# A minibinder for a Halobacillus PilZ domain-containing protein

The target was a PilZ domain-containing protein from Halobacillus.

Target sequence: MMRYRRHETLRYRFDEPVEAKYRIVKVGGRTIQSSLGNAHIIDLSPGGMKLSTDMNISLEKKVQFFVQTTLAGKEIEVTANGVWCKKVHGNYHYGLDFLEDYDQDVVTALKTFRKHYNNKTS

Starting binder: HREEREEEEEEEEEEERREDFEDLKLILRIMRQLFLQKLRNNGGGSEEYREEFRNFKEEFRRFMREFLELEEEEEKEE

All structures and binding effects described here were predicted by a computer model, and none was measured.

## The first helix

The first step put asparagine in place of Asp23 and tyrosine in place of Leu26 on the binder's first helix. Asp23 had formed a salt bridge with target Lys61, rested against Gly28 and hydrogen-bonded to the Gly29 backbone, while Leu26 lay against target Val27 and Lys61. The variant ranked far lower than the start and was dropped. It could not be placed reliably on the target, so there were no new contacts to read. The lost charge, the bulky ring or both may have been responsible.

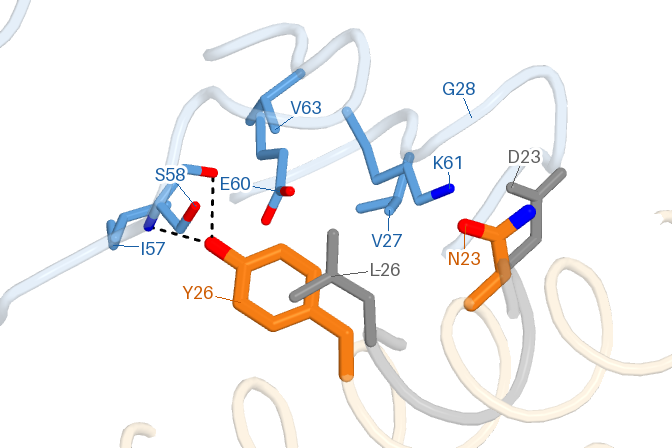
Asparagine in place of Asp23 and tyrosine in place of Leu26 near target Val27, Gly28, Glu60 and Lys61, with old side chains gray, new ones orange and target residues blue. Here and below, any dashes link polar atoms that lie close in one sampled model; the text goes by what most predictions agree on, which may be fewer bonds.

Next came methionine in place of Leu34, which had sat against target Tyr22 and Met55. Predicted affinity rose, and this became the working design. Met34 kept Tyr22 and traded Met55 for target Ser34 and Ser35. Its longer, more flexible side chain probably followed this surface better than branched leucine did.

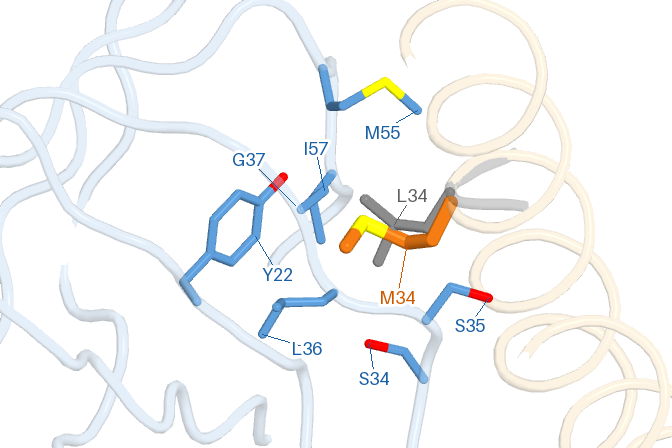
Methionine in place of Leu34, beside target Tyr22, Ser34, Ser35 and Met55.

Tyrosine then went in place of Asp23, the partner of target Lys61, Gly28 and Gly29. This scored far below the working design. The tyrosine was well engaged, lying against target Val27, Gly28, Arg30 and Lys61 and hydrogen-bonding to the backbone of Val27, Gly29 and Arg30. Binder Gln33 also gained a hydrogen bond to the target's Asn56 backbone. The salt bridge was gone, however, and since asparagine had removed it too, a small acid facing Lys61 seemed to matter more than extra contact.

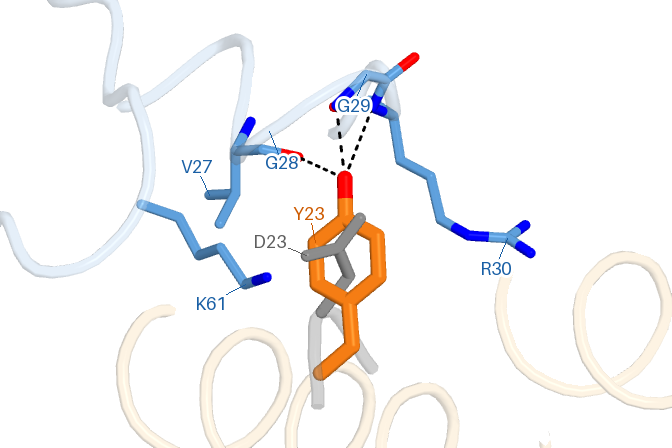
Tyrosine in place of Asp23, with target Val27, Gly28, Gly29, Arg30 and Lys61.

The following step combined leucine in place of Met31, which only grazed target Ile32 and Gln33, with asparagine in place of Gln37, which hydrogen-bonded to target Asp54 and touched Met55. The pair ranked higher, and both swaps were kept. Leu31 settled against target Ser34, and Asn37 preserved the glutamine's contacts. Binder Met34 now reached target Met55, and binder Glu52 and Asn55 hydrogen-bonded to the target backbone at Leu36 and Gln33, although Asp23 slipped off the target's glycines. The shorter side chains may have let the binder seat differently, but neither could be credited alone.

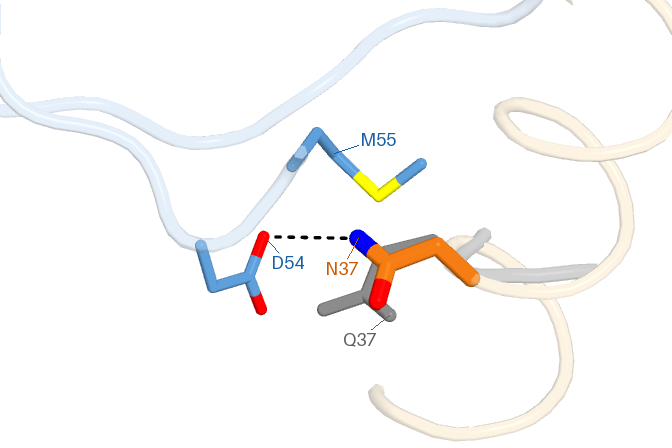
Asparagine in place of Gln37, next to target Asp54 and Met55.

## Both helices and the target's Arg30 loop

Phenylalanine in place of Lys38, at the fringe of target Ser35 and Leu36, came with leucine in place of Glu74, a second-helix residue with no lasting target contact. Together they were expected to help, and both joined the working design. Neither new side chain engaged the target more than the old one had. Elsewhere, Asp23 regained target Gly28 and Gly29, and Leu26 reached target Glu60. Binder Leu24 drew back from target Arg30, and binder Asn37 and Glu59 lost hydrogen bonds. These mixed shifts did not clearly explain the gain.

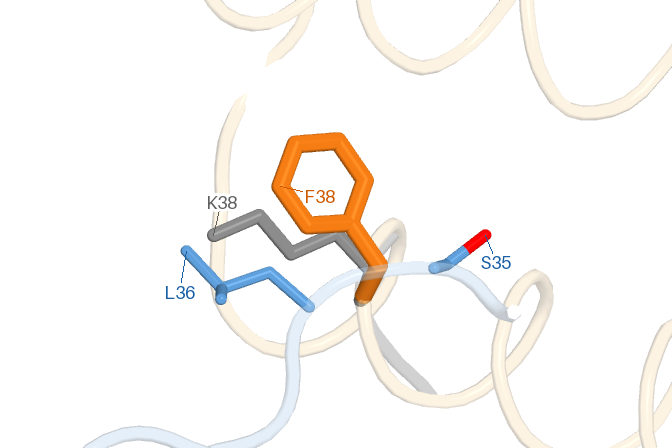
Phenylalanine in place of Lys38, near target Ser35 and Leu36.

Arginine was then tried in place of Leu24, now only skimming target Arg30, along with histidine in place of Glu52, which formed a salt bridge with target Arg23. Predicted affinity fell sharply, and neither swap was kept. Arg24 brought a positive charge close to Arg30, whose salt bridge with binder Asp20 disappeared. His52 made only a hydrogen bond to Arg23, and Asp23 lost its contact with target Gly28. Both swaps made the binder less complementary to a basic surface, so either could have contributed.

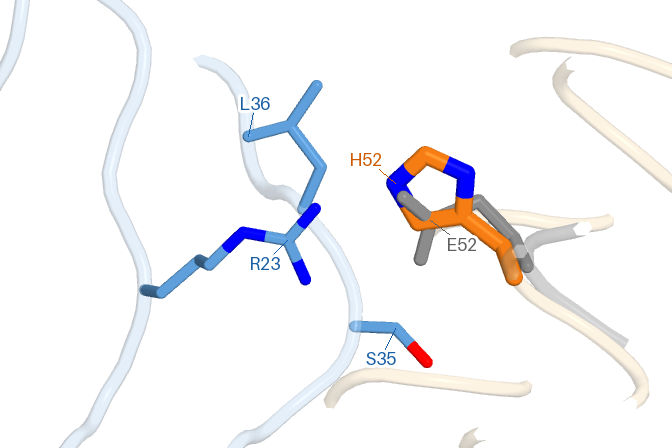
Histidine in place of Glu52, with target Arg23, Ser35 and Leu36.

Alanine in place of Leu26, which touched target Val27, Glu60 and Lys61, was paired with glutamine in place of Asn42, a binder loop residue without a steady partner. The ranking hardly moved, and the working design stayed. Ala26 only brushed Val27 and Lys61, Gln42 found no partner, and binder Ile30 picked up target Val27. That neighbor may have made up for the lost leucine contacts.

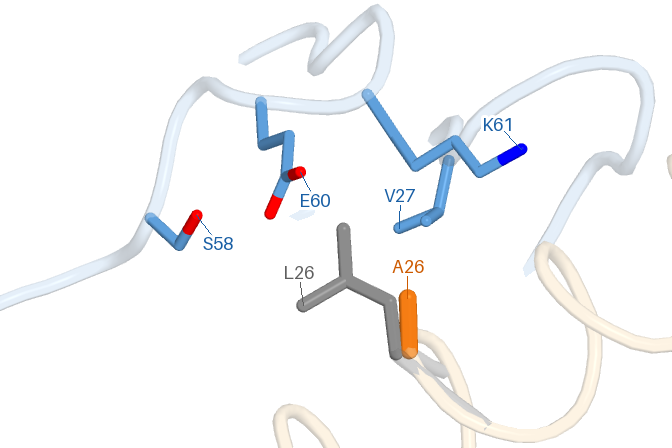
Alanine in place of Leu26, facing target Val27, Ser58, Glu60 and Lys61.

Alanines next went in place of both Asp20 and Ile27. The aspartate had formed a salt bridge with target Arg30, and the isoleucine had nestled among target Val27, Arg30 and Ile32. This variant ranked lower and was set aside. Ala20 offered Arg30 only a backbone hydrogen bond, and Ala27 reached only Val27. Binder Asp23 and Leu24 closed in on Arg30, and Ile30 on Val27, apparently without making good the loss. The cost could have come from charge, nonpolar contact or both.

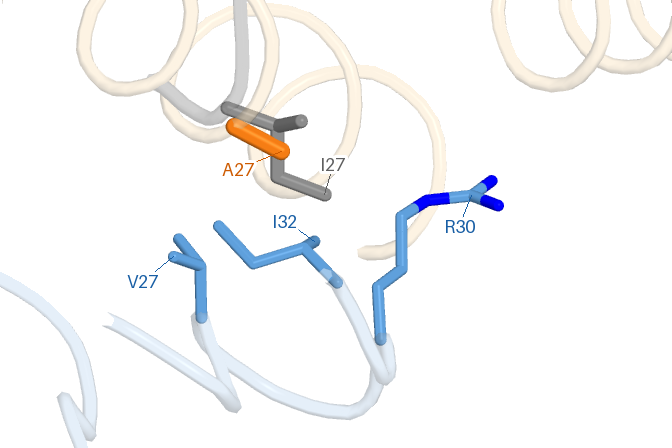
Alanine in place of Ile27, among target Val27, Arg30 and Ile32.

Glutamine in place of Asn42, the unpartnered loop residue, then came on its own. It scored level with the working design and was not adopted. Gln42 again made no lasting contact, which suggested that it had not been masking an effect of the earlier alanine at position 26.

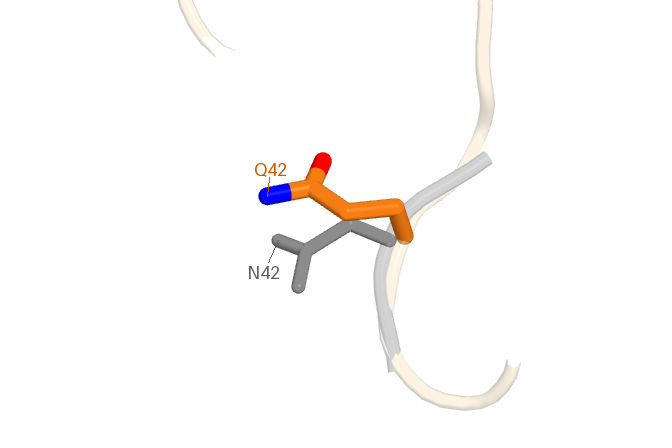
Glutamine in place of Asn42, with no target residue near enough to be drawn.

Another step put alanine in place of Ile27, against target Val27, Arg30 and Ile32, and aspartate in place of Leu70, which had no regular contact with the target. The combination was expected to hurt and was discarded. Asp70 formed a new salt bridge with Arg30, and binder Leu24, Leu31 and Glu59 gained contacts along the same target loop. Ala27 again held only Val27, and the added charge pair seemingly could not replace the isoleucine's nonpolar bulk.

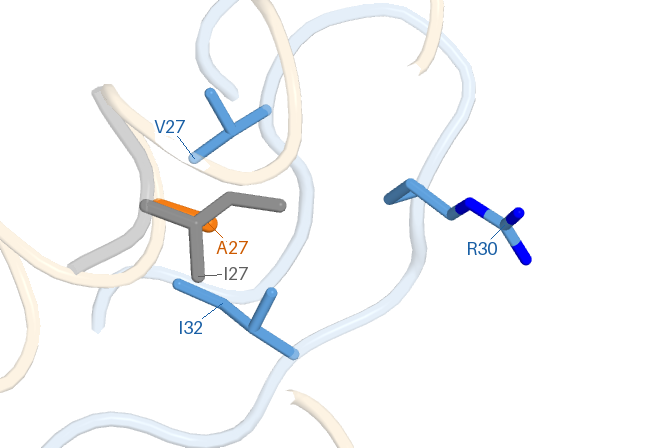
Alanine in place of Ile27, opposite target Val27, Arg30 and Ile32.

## The rim and the middle of the interface

Aspartate in place of Asn41, on the margin of target Asn38 and Asp54, accompanied leucine in place of Glu59, on the margin of target Ile32 and Gln33. Predicted affinity was essentially unchanged, and neither was carried forward. Asp41 hydrogen-bonded to Asn38, Leu59 leaned on target Gln33, and binder Arg40 formed a salt bridge with Asp54. Contacts with target Glu60, Asn56 and Met55 were lost in exchange, so gains and losses may have cancelled.

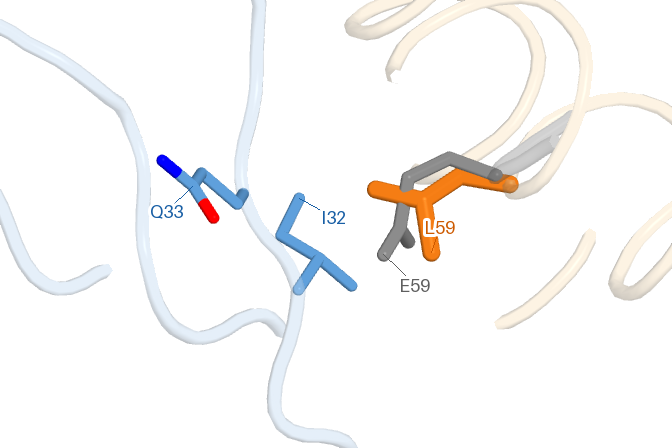
Leucine in place of Glu59, beside target Ile32 and Gln33.

Next were glutamate in place of Leu26, the neighbor of target Val27, Glu60 and Lys61, and the original methionine in place of Leu31, which rested on target Ser34. The result ranked about the same, leaving the working design as it was. Glu26 kept only Val27, and Met31 again just grazed target Ile32 and Gln33, while nearby contacts were both gained and lost. Position 26 once more looked tolerant, and leucine at 31 did not appear essential, unless the swaps offset each other.

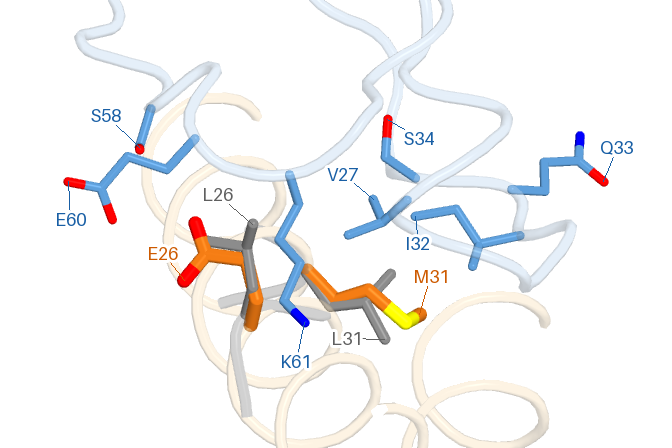
Glutamate in place of Leu26 and methionine in place of Leu31, with target Val27, Ile32, Gln33, Ser34, Glu60 and Lys61.

A single swap then set asparagine in place of Ile30, which lay against target Ile24 and Ile57. The variant scored far below the working design, and its position on the target became uncertain. Asparagine is not much smaller than isoleucine, so the likely trouble was polarity: an amide between hydrocarbon side chains would give up water without finding hydrogen-bond partners.

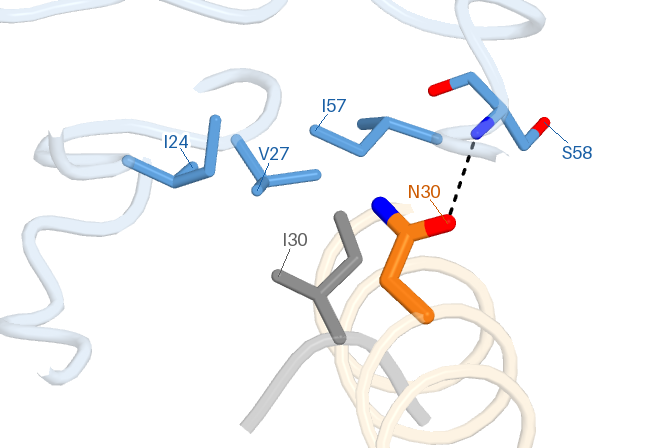
Asparagine in place of Ile30, near target Ile24, Val27, Ile57 and Ser58.

Arginine in place of Glu75 reversed a charge near the end of the second helix, where the glutamate had no stable target partner. It was expected neither to help nor to hurt, and was left out. Arg75 found no partner either, so charge probably mattered little this far from the target's basic residues.

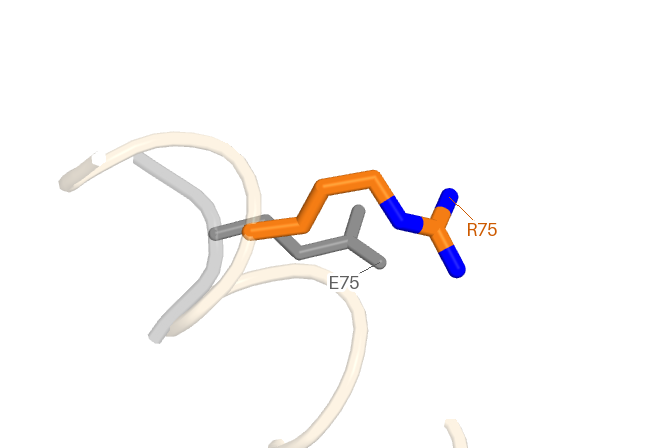
Arginine in place of Glu75, with no target residue close enough to show.

Methionine in place of binder Gln33 came together with aspartate in place of Glu48. The glutamine had touched target Met55 and hydrogen-bonded to the Asn56 backbone, while the glutamate scarcely reached target Leu36. Predicted affinity held steady, and the working design was retained. Met33 lay against target Met55 and Ile57, binder Ile30 lost its own contact with Ile57, and Asp48 had no lasting contact. This looked like an even trade of interactions.

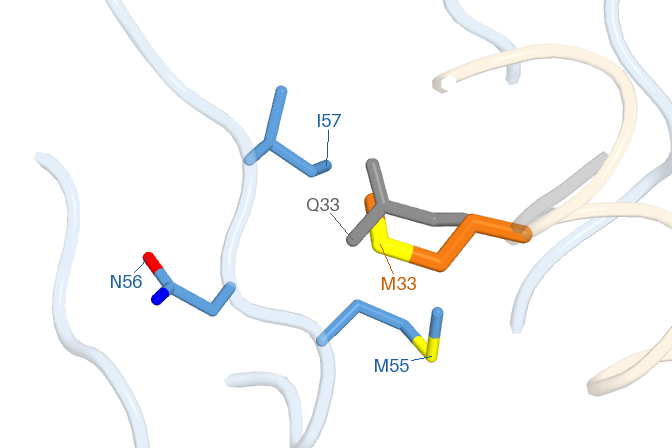
Methionine in place of binder Gln33, alongside target Met55, Asn56 and Ile57.

## Around the target's Ile32

Valine went in place of Asp20, the salt-bridge partner of target Arg30, and phenylalanine in place of Ile27, among target Val27, Arg30 and Ile32. The design ranked far lower and was rejected. No dependable bound structure emerged. The ring may have been too large for the space, and the lost charge may have added to the damage, but the effects could not be separated.

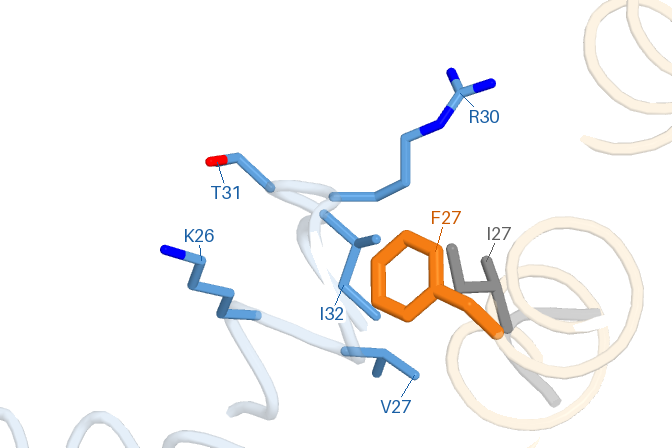
Phenylalanine in place of Ile27, with the variant laid onto the earlier design's pose, near target Val27, Arg30, Thr31 and Ile32.

Alanine in place of Ile27, in that same cluster, was then combined with valine in place of Phe60, which made no sustained target contact. Predicted affinity fell, and the swaps were dropped. Val60 also stayed clear of the target, while Ala27 lost Arg30 and Ile32, and its binder neighbors moved onto Arg30 and Val27. Every variant with Ala27 had ranked lower whatever its companion swap, which pointed to the missing isoleucine, although it was never changed alone.

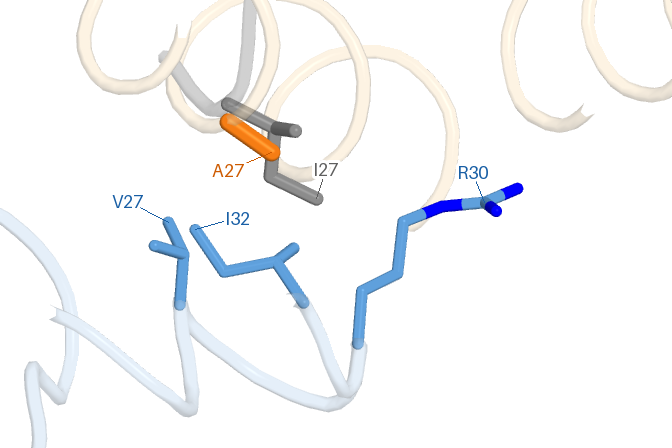
Alanine in place of Ile27, next to target Val27, Arg30 and Ile32.

Aspartate in place of binder Asn55, which lightly brushed target Arg23, Gln33 and Ser34, was tried with valine in place of Phe63, which rested on target Arg30 and Ile32. The pair scored about even with the working design and was not taken up. Neither new residue held a contact, but binder Leu24 returned to Arg30 and Glu59 hydrogen-bonded to the target's Gln33 backbone. The aromatic ring therefore seemed dispensable, perhaps because those residues compensated.

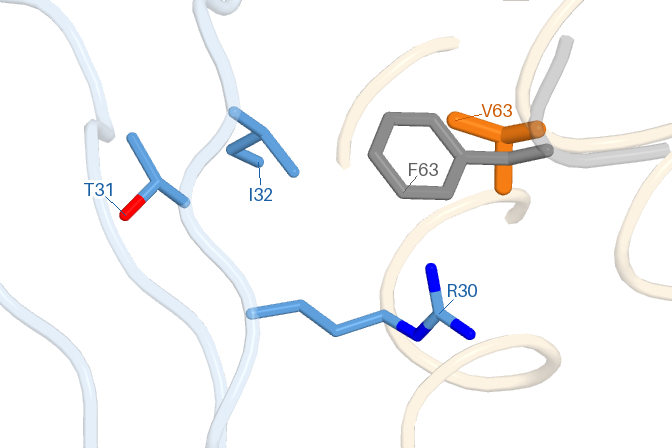
Valine in place of Phe63, near target Arg30, Thr31 and Ile32.

## The whole interface

The best design carried leucine in place of Met31, methionine in place of Leu34, asparagine in place of Gln37, phenylalanine in place of Lys38 and leucine in place of Glu74. It ranked far higher than the start, and its interface was predicted with confidence.

Final binder: HREEREEEEEEEEEEERREDFEDLKLILRILRQMFLNFLRNNGGGSEEYREEFRNFKEEFRRFMREFLELEEELEKEE

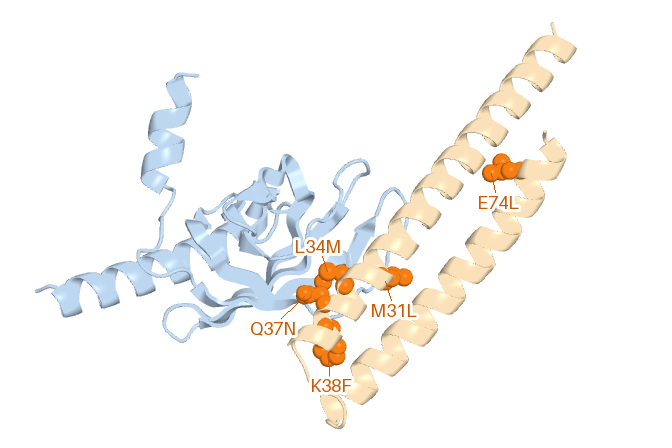
The final complex, with the target pale blue, the binder pale orange and the side chains that differ from the start as orange spheres.

The predictions favored a first helix with a nonpolar center: isoleucine at 27 against target Val27, Arg30 and Ile32, isoleucine at 30 against target Ile24 and Ile57, and methionine at 34 across target Tyr22, Ser34, Ser35 and Met55. Met34 was the only gain traced to a single swap. Leu31 with Asn37, and Phe38 with Leu74, were favored as pairs.

Around that center, the predictions favored acids facing the target's basic residues. The evidence was clearest for binder Asp23 with target Lys61. Support for Asp20 with target Arg30 and Glu52 with target Arg23 came only from paired swaps, and binder Glu66, also bridged to Arg30, went untested. Binder positions 26, 33 and 63 tolerated some substitutions despite touching the target, as did the outlying positions 42 and 75. The changes to avoid, by these predictions, were a polar residue at 30, removal of the acid at 23, and probably a much smaller or larger side chain at 27 or a positive charge beside the target's Arg30.